The target was a co-chaperone DjlA N-terminal domain-containing protein from Pseudomonadota, possibly a single domain of it: MLSIFKKKLFSDISGNAEDMPPHVSAVLCLMIEIARMDGKIDDNEINEIKDFYLDLYPGGNFSEAFQELKDWTSHKESFNPFINIINSNCSKRMKIEILSNIWNVILSDDQVDHYENSLFMQIGEMLLISKNDLENIKN

The starting design was a 75-residue minibinder: SIIEKLIEIAKKILDFLKKILTEMMNNNLAPSPYDYFGFPESSDPEVQKLRKIAKELYEIYVSIQDILEKLEELQ

Modelled complex:
Amino acid sequence: MLSIFKKKLFSDISGNAEDMPPHVSAVLCLMIEIARMDGKIDDNEINEIKDFYLDLYPGGNFSEAFQELKDWTSHKESFNPFINIINSNCSKRMKIEILSNIWNVILSDDQVDHYENSLFMQIGEMLLISKNDLENIKN
Amino acid sequence: SIIEKLIEIAKKILDFLKKILTEMMNNNLAPSPYDYFGFPESSDPEVQKLRKIAKELYEIYVSIQDILEKLEELQ
């Protein structure tokens, strides 16, 4: 599947974390931090992140890239560095696609509650996406 | 054309607002998801006021972005 996010020349970039464009690694790190908020990343959340990664790098080594990105992040760190990279490098259309994938990670624990919905809406506001557009992504 | 000039101005305003919001985020003056879940009652009222200002700036940003999109549709 080709998306606006994937139209940039990812076919020439290896799937290694050190070779990723900064906005791609920031998105993956943001997903990892969201998944880690309750202490450990479960298999459903890993699979959602893996599916996103393989859409970008179909022949990539997800296990190696995931471990490198996980080491780079801390489950206790602020989202701000990743948000700022995304805001500096991504269009509104790319951000809507990013937020759709973030919503899938949030949903992967089979439950949406006040905590998870509030988290999604706040991340969307930090990414400078309107509340109307955020509600449309969830529906 | 006047529409092209308005588009250029709107883009400059959006860029400026993004820089302000980025700086506020770098100083923990914009709301963060961790703040929602840990500290809805920050004991520093100046920080709470600044975070409300950041939310107002966000609302302005998304309003101007909508205006820019409407202007670009006229092209």

The site combined hydrophobic target residues, including M37, F79, L119, M126 and L128, with polar N84, N87 and Q122 and charged K92, E125 and K131. The binder's first helix lay against target N84 and N87, its second against M37, F79 and L119, and its third along the stretch from E125 to K131, reaching K92. Plausible as they may look, all structures and binding effects here were computed, and none was measured. Each candidate was made from the best design so far, called the parent, and compared with it.

The first candidate changed Y to I at position 61, in the third helix, where the tyrosine rested against target L128. The substitution was predicted to reduce affinity sharply, and the parent was kept. No reliable binding arrangement emerged. A short, branched isoleucine probably could not cover the leucine as the flat ring had.

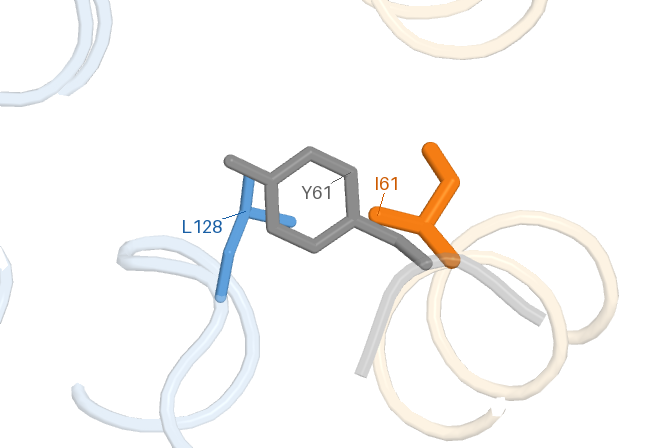
Y to I at position 61, with the old side chain in gray, the new one in orange and target L128 in blue. Throughout, dashed lines are the polar contacts of just the one model drawn; the text counts only contacts that most of the models share.

Next came E to N at position 69, whose glutamate, farther along the same helix, formed a salt bridge with target K92. Edited this way, the binder was expected to bind far less strongly, and the change was dropped. The complex could not be modelled with confidence. Asparagine is shorter and uncharged, so loss of the pairing with the lysine was a likely cause.

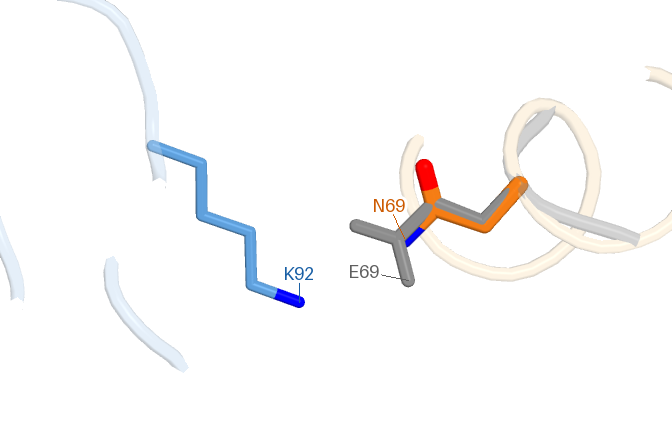
E to N at position 69 beside target K92, with the variant laid onto the parent's pose.

The third candidate changed F to Y at position 39, a loop residue with no consistent target contact. It was flagged for a predicted affinity gain and became the parent. The tyrosine made no lasting contact either, so the interface did not explain the gain.

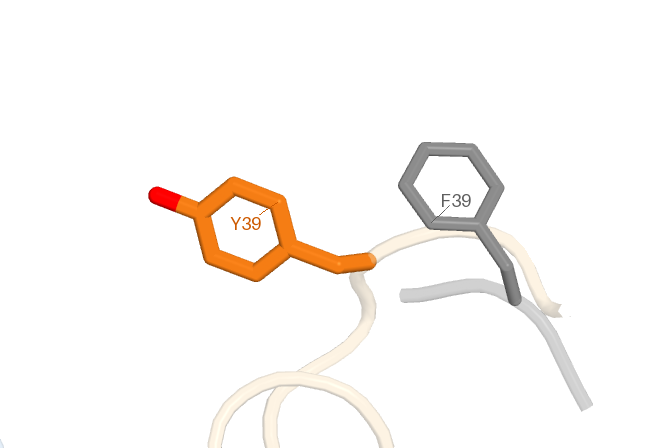
F to Y at position 39, with the old binder laid onto the new pose and no target residue near enough to draw.

In the first helix, K to R at position 18 replaced a lysine that touched target L128 and hydrogen-bonded to the backbone of target N87. In silico, affinity improved over the parent, and the substitution was carried forward. The arginine lay against target N87 and L128 and hydrogen-bonded to S88. Its broad guanidinium group may have let it combine packing and hydrogen bonding more effectively.

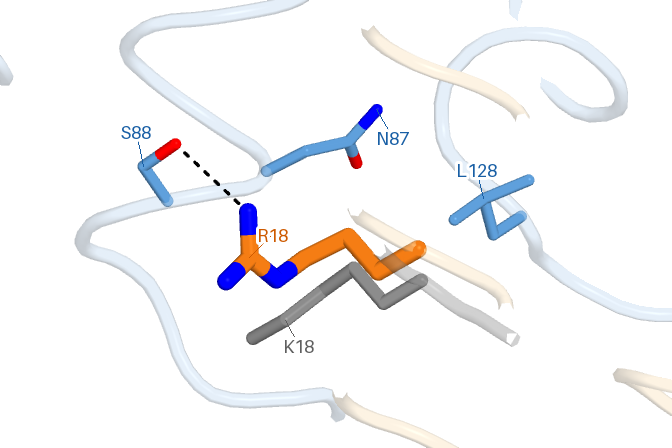
K to R at position 18, with target N87, S88 and L128.

The following candidate changed Y to F at position 58. This third-helix tyrosine sat against target E125, L128 and I129 and hydrogen-bonded to the I129 backbone. Predicted binding went down steeply, and the parent stood. The variant could not be placed reliably. Since phenylalanine lacks only the hydroxyl, that group and its hydrogen bond appeared important.

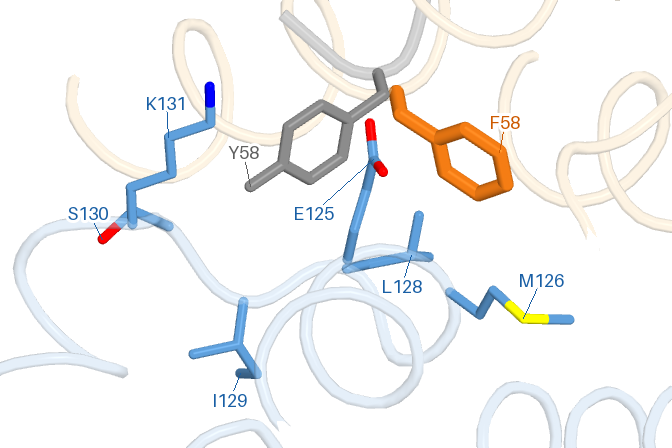
Y to F at position 58, with target E125, M126 and L128 through K131.

Two substitutions then came together, N to G at position 26 and Y to N at position 36. Binder N26, in the first helix, hydrogen-bonded to target N84, while binder Y36, in the second, touched target S118. The pair was predicted to reduce affinity greatly and was discarded. No dependable pose was found. Glycine removes the bonding side chain and can loosen a helix, and asparagine offers less packing surface than tyrosine, so either could have been responsible.

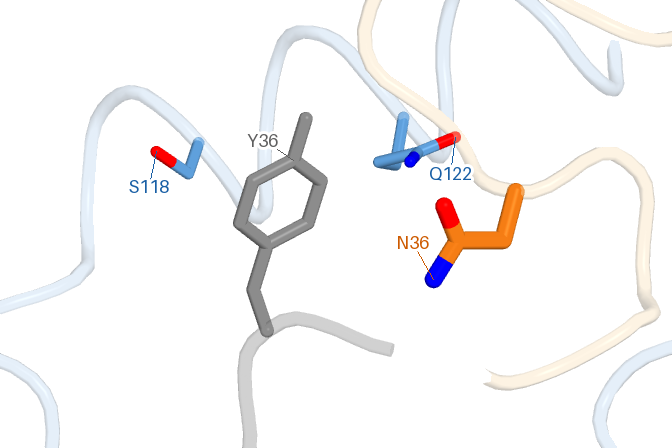
Y to N at position 36 near target S118 and Q122, with the variant laid onto the parent's pose.

The seventh candidate carried only Y to V at position 36, again replacing the ring beside target S118. With this change the binder was expected to bind about as strongly, and the parent was retained. Valine touched target S118 and Q122. An aromatic ring seemed dispensable here, although this did not settle whether asparagine would be tolerated.

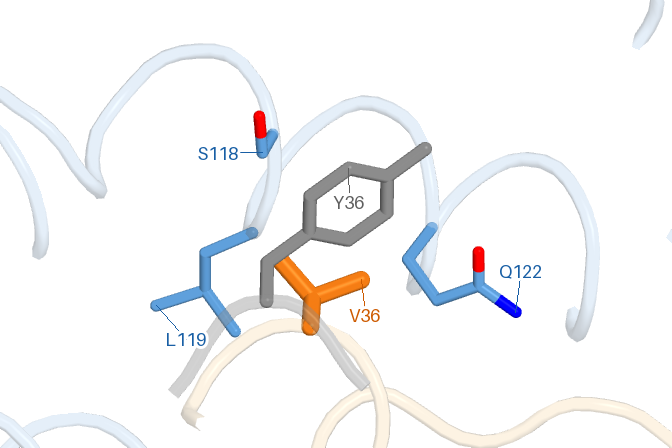
Y to V at position 36, with target S118, L119 and Q122.

Y to S at position 61 revisited the tyrosine lying on target L128. The computation flagged a large affinity loss, so tyrosine stayed. The binder's placement was uncertain. Small, polar serine presumably left the leucine uncovered, in keeping with the isoleucine result.

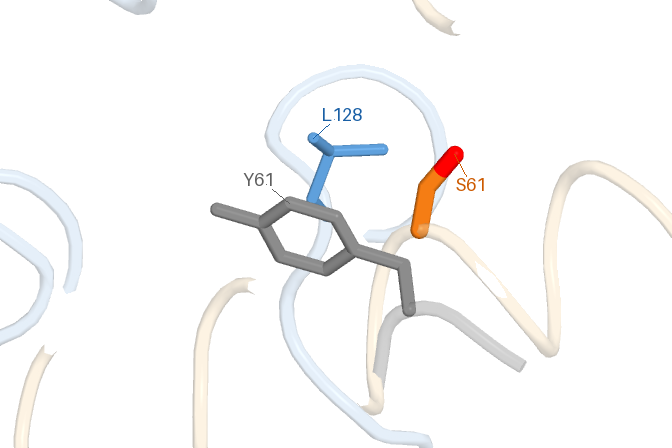
Y to S at position 61 beside target L128.

Y to V at position 58 replaced the ring that contacted target E125, L128 and I129 and bonded to the I129 backbone. In silico, affinity fell far below that of the parent, which was kept. Valine still touched target E125 and L128 but lost I129 and the hydrogen bond, and binder R18 came away from target L128. New contacts from binder M25 to target N80 and N84, and from binder Y34 to target E33, apparently could not compensate.

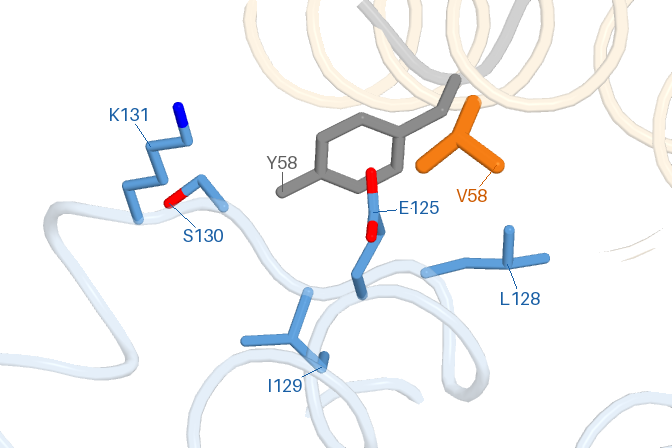
Y to V at position 58, with target E125 and L128 through K131.

The tenth candidate combined Y to D at position 34 with F to P at position 37, both in the second helix. Binder Y34 had touched target F79, and binder F37 had nestled among target M37, Y115 and L119. Modelled binding dropped heavily, and neither change was kept. There was no trustworthy pose to inspect. A charge beside a hydrophobic patch, a proline within a helix and the loss of two rings were all plausible causes that could not be separated.

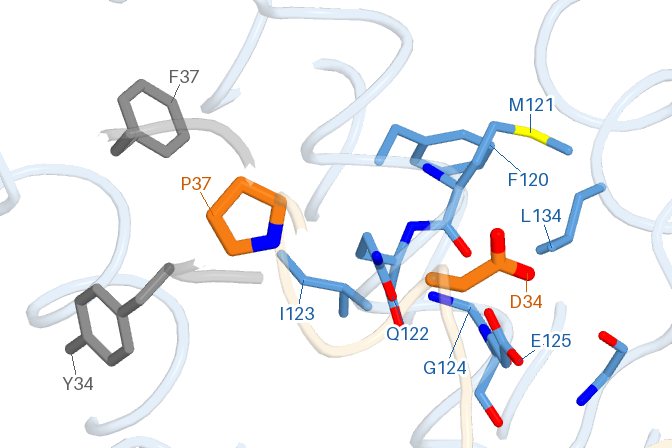
Y to D at position 34 and F to P at position 37, laid onto the parent's pose, with target F120 through E125, I129 and L134.

V to W at position 62 altered a third-helix valine in contact with target S130. The substitution was predicted to reduce affinity severely and was set aside. Tryptophan reached target E125 and I129 as well as S130, but the hydrogen bonds from binder Y58 to the target I129 backbone and from binder R18 to target S88 disappeared. The bulky ring probably gained its contacts by disturbing more valuable ones.

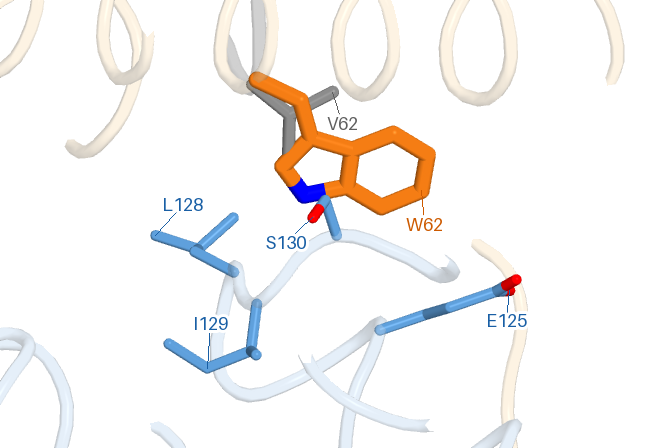
V to W at position 62, with target E125, L128, I129 and S130.

Y to W at position 61 put a larger aromatic in place of the tyrosine on target L128. So edited, the binder was expected to bind much less strongly, and the parent remained. No convincing arrangement was obtained. With isoleucine, serine and tryptophan all disfavored, the position seemed to depend on tyrosine's particular shape or its hydroxyl, beyond simple hydrophobic cover.

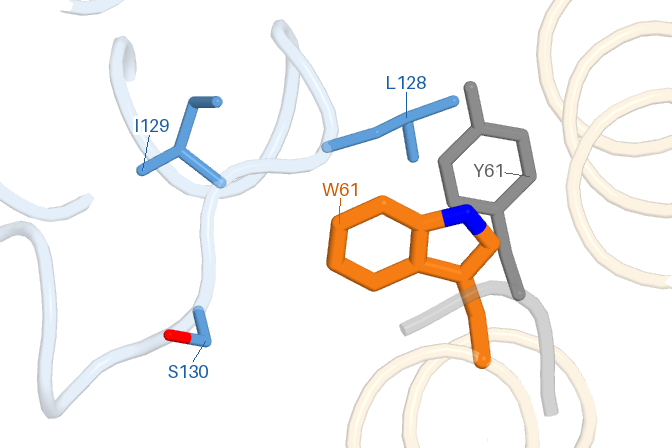
Y to W at position 61, with target L128, I129 and S130.

Q to Y at position 65 replaced a third-helix glutamine that leaned on target K92. It was flagged for a large predicted affinity loss and was not adopted. The pose was too uncertain to show why. A rigid ring may have fitted poorly where flexible glutamine lay beside the lysine.

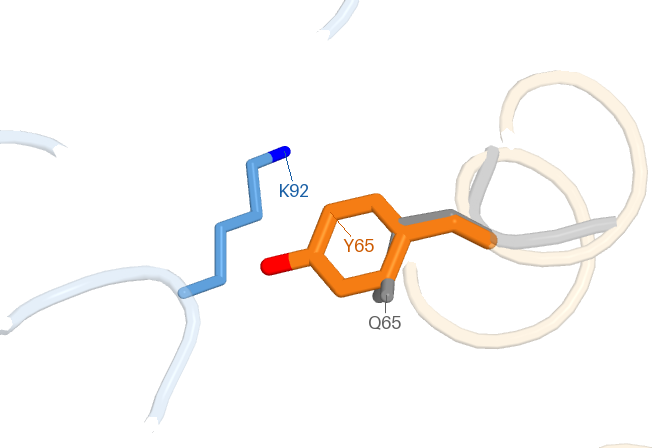
Q to Y at position 65 near target K92, with the variant laid onto the parent's pose.

Y to R at position 58 returned to the tyrosine that met target E125, L128 and I129. In silico, affinity declined relative to the parent, though less than with phenylalanine or valine, and tyrosine was retained. Arginine touched target E125 and L128 but lost I129 and its backbone hydrogen bond. Among other changes, binder R18 lost target L128, while binder Q65 gained a hydrogen bond to that residue's backbone. A long, positive side chain near the target's glutamate may have softened the loss, although no salt bridge appeared.

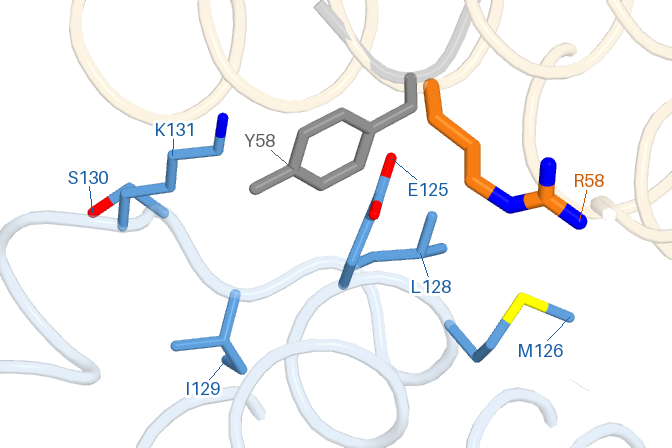
Y to R at position 58, with target E125, M126 and L128 through K131.

Another candidate paired A to Y at position 30 with Y to I at position 34. The alanine, in a loop, had no regular target contact, and the second-helix tyrosine rested on target F79. Predicted binding went up, and this became the parent. Binder Y30 hydrogen-bonded to target E125 and lay against M126, while binder I34 only grazed target M37, E77, S78 and F79. The backbone of binder P31 also gained a hydrogen bond to target Q122, and binder P33 met target L119. The new tyrosine offered a plausible explanation, but neither substitution was tested alone, so the gain belonged to the pair.

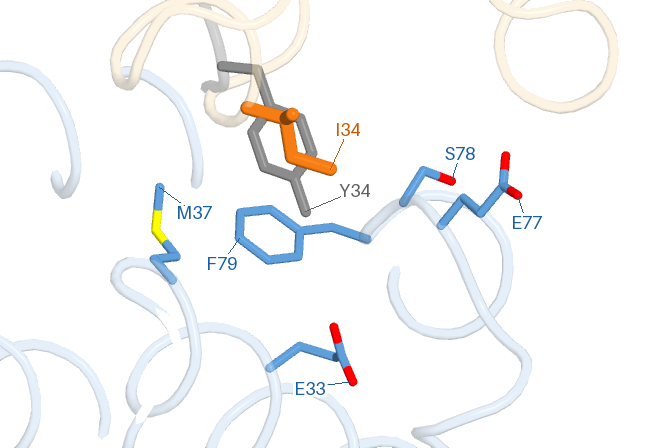
Y to I at position 34, with target E33, M37, E77, S78 and F79.

S to P at position 32 changed a loop serine that just brushed target Q122. The substitution was predicted to reduce affinity and was not kept. Proline made only faint contact with target Q122 and E125, and the binder shifted. Binder Y30 lost target M126, binder P31 lost its hydrogen bond to target Q122, and binder P33 left target L119, although binder P31, I34 and Y36 found new contacts. Proline's restricted backbone probably moved the loop out of its favorable position.

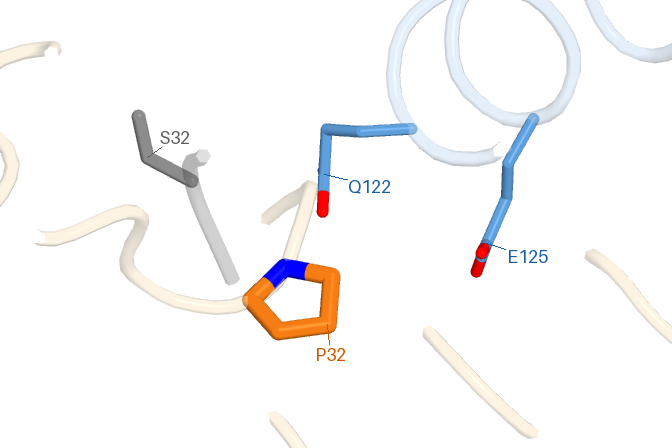
S to P at position 32 near target Q122 and E125, with the old binder laid onto the new pose.

The best design overall carried K to R at position 18, A to Y at position 30, Y to I at position 34 and F to Y at position 39. It had a confidently modelled interface and was predicted to bind far better than the starting design.

Its sequence was: SIIEKLIEIAKKILDFLRKILTEMMNNNLYPSPIDYFGYPESSDPEVQKLRKIAKELYEIYVSIQDILEKLEELQ

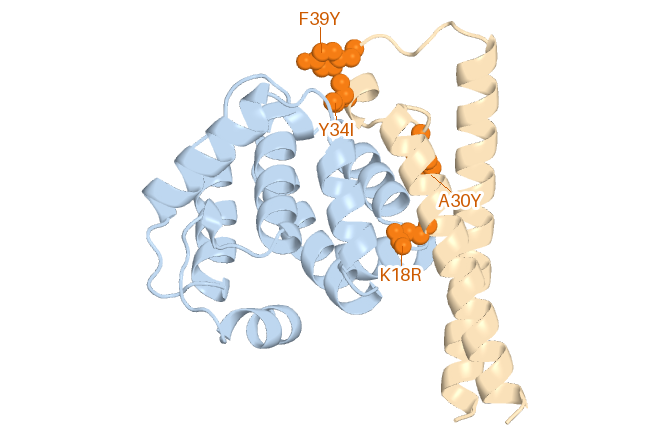
The whole final complex, with the target in pale blue, the binder in pale orange and the side chains that differ from the start as orange spheres.

The predictions favored a binder that held the target's L128 and I129 loop with tyrosines at positions 58 and 61, the former hydrogen-bonding to the target backbone. No replacement tried at either position matched tyrosine. Along the same helix, they favored compact V62 against target S130, with flexible Q65 and negatively charged E69 at target K92. Binder K55 and E59 formed salt bridges with target E125 and K131, respectively, but were never varied. Elsewhere, the predictions preferred arginine at position 18, reaching target S88, and the combination of binder Y30 and I34, with the tyrosine engaging target E125 and M126. Binder Y39 helped for reasons the contacts did not reveal, and position 36 accepted valine as readily as tyrosine. Keeping polar N26 by target N84 and aromatic F37 by target M37 looked prudent, though each was changed only as part of a pair. The changes to avoid were bulky rings at binder positions 62 and 65, loss of the charge at 69, proline at 32, and anything that gave up the hydrogen bond to target I129, even in exchange for new contacts.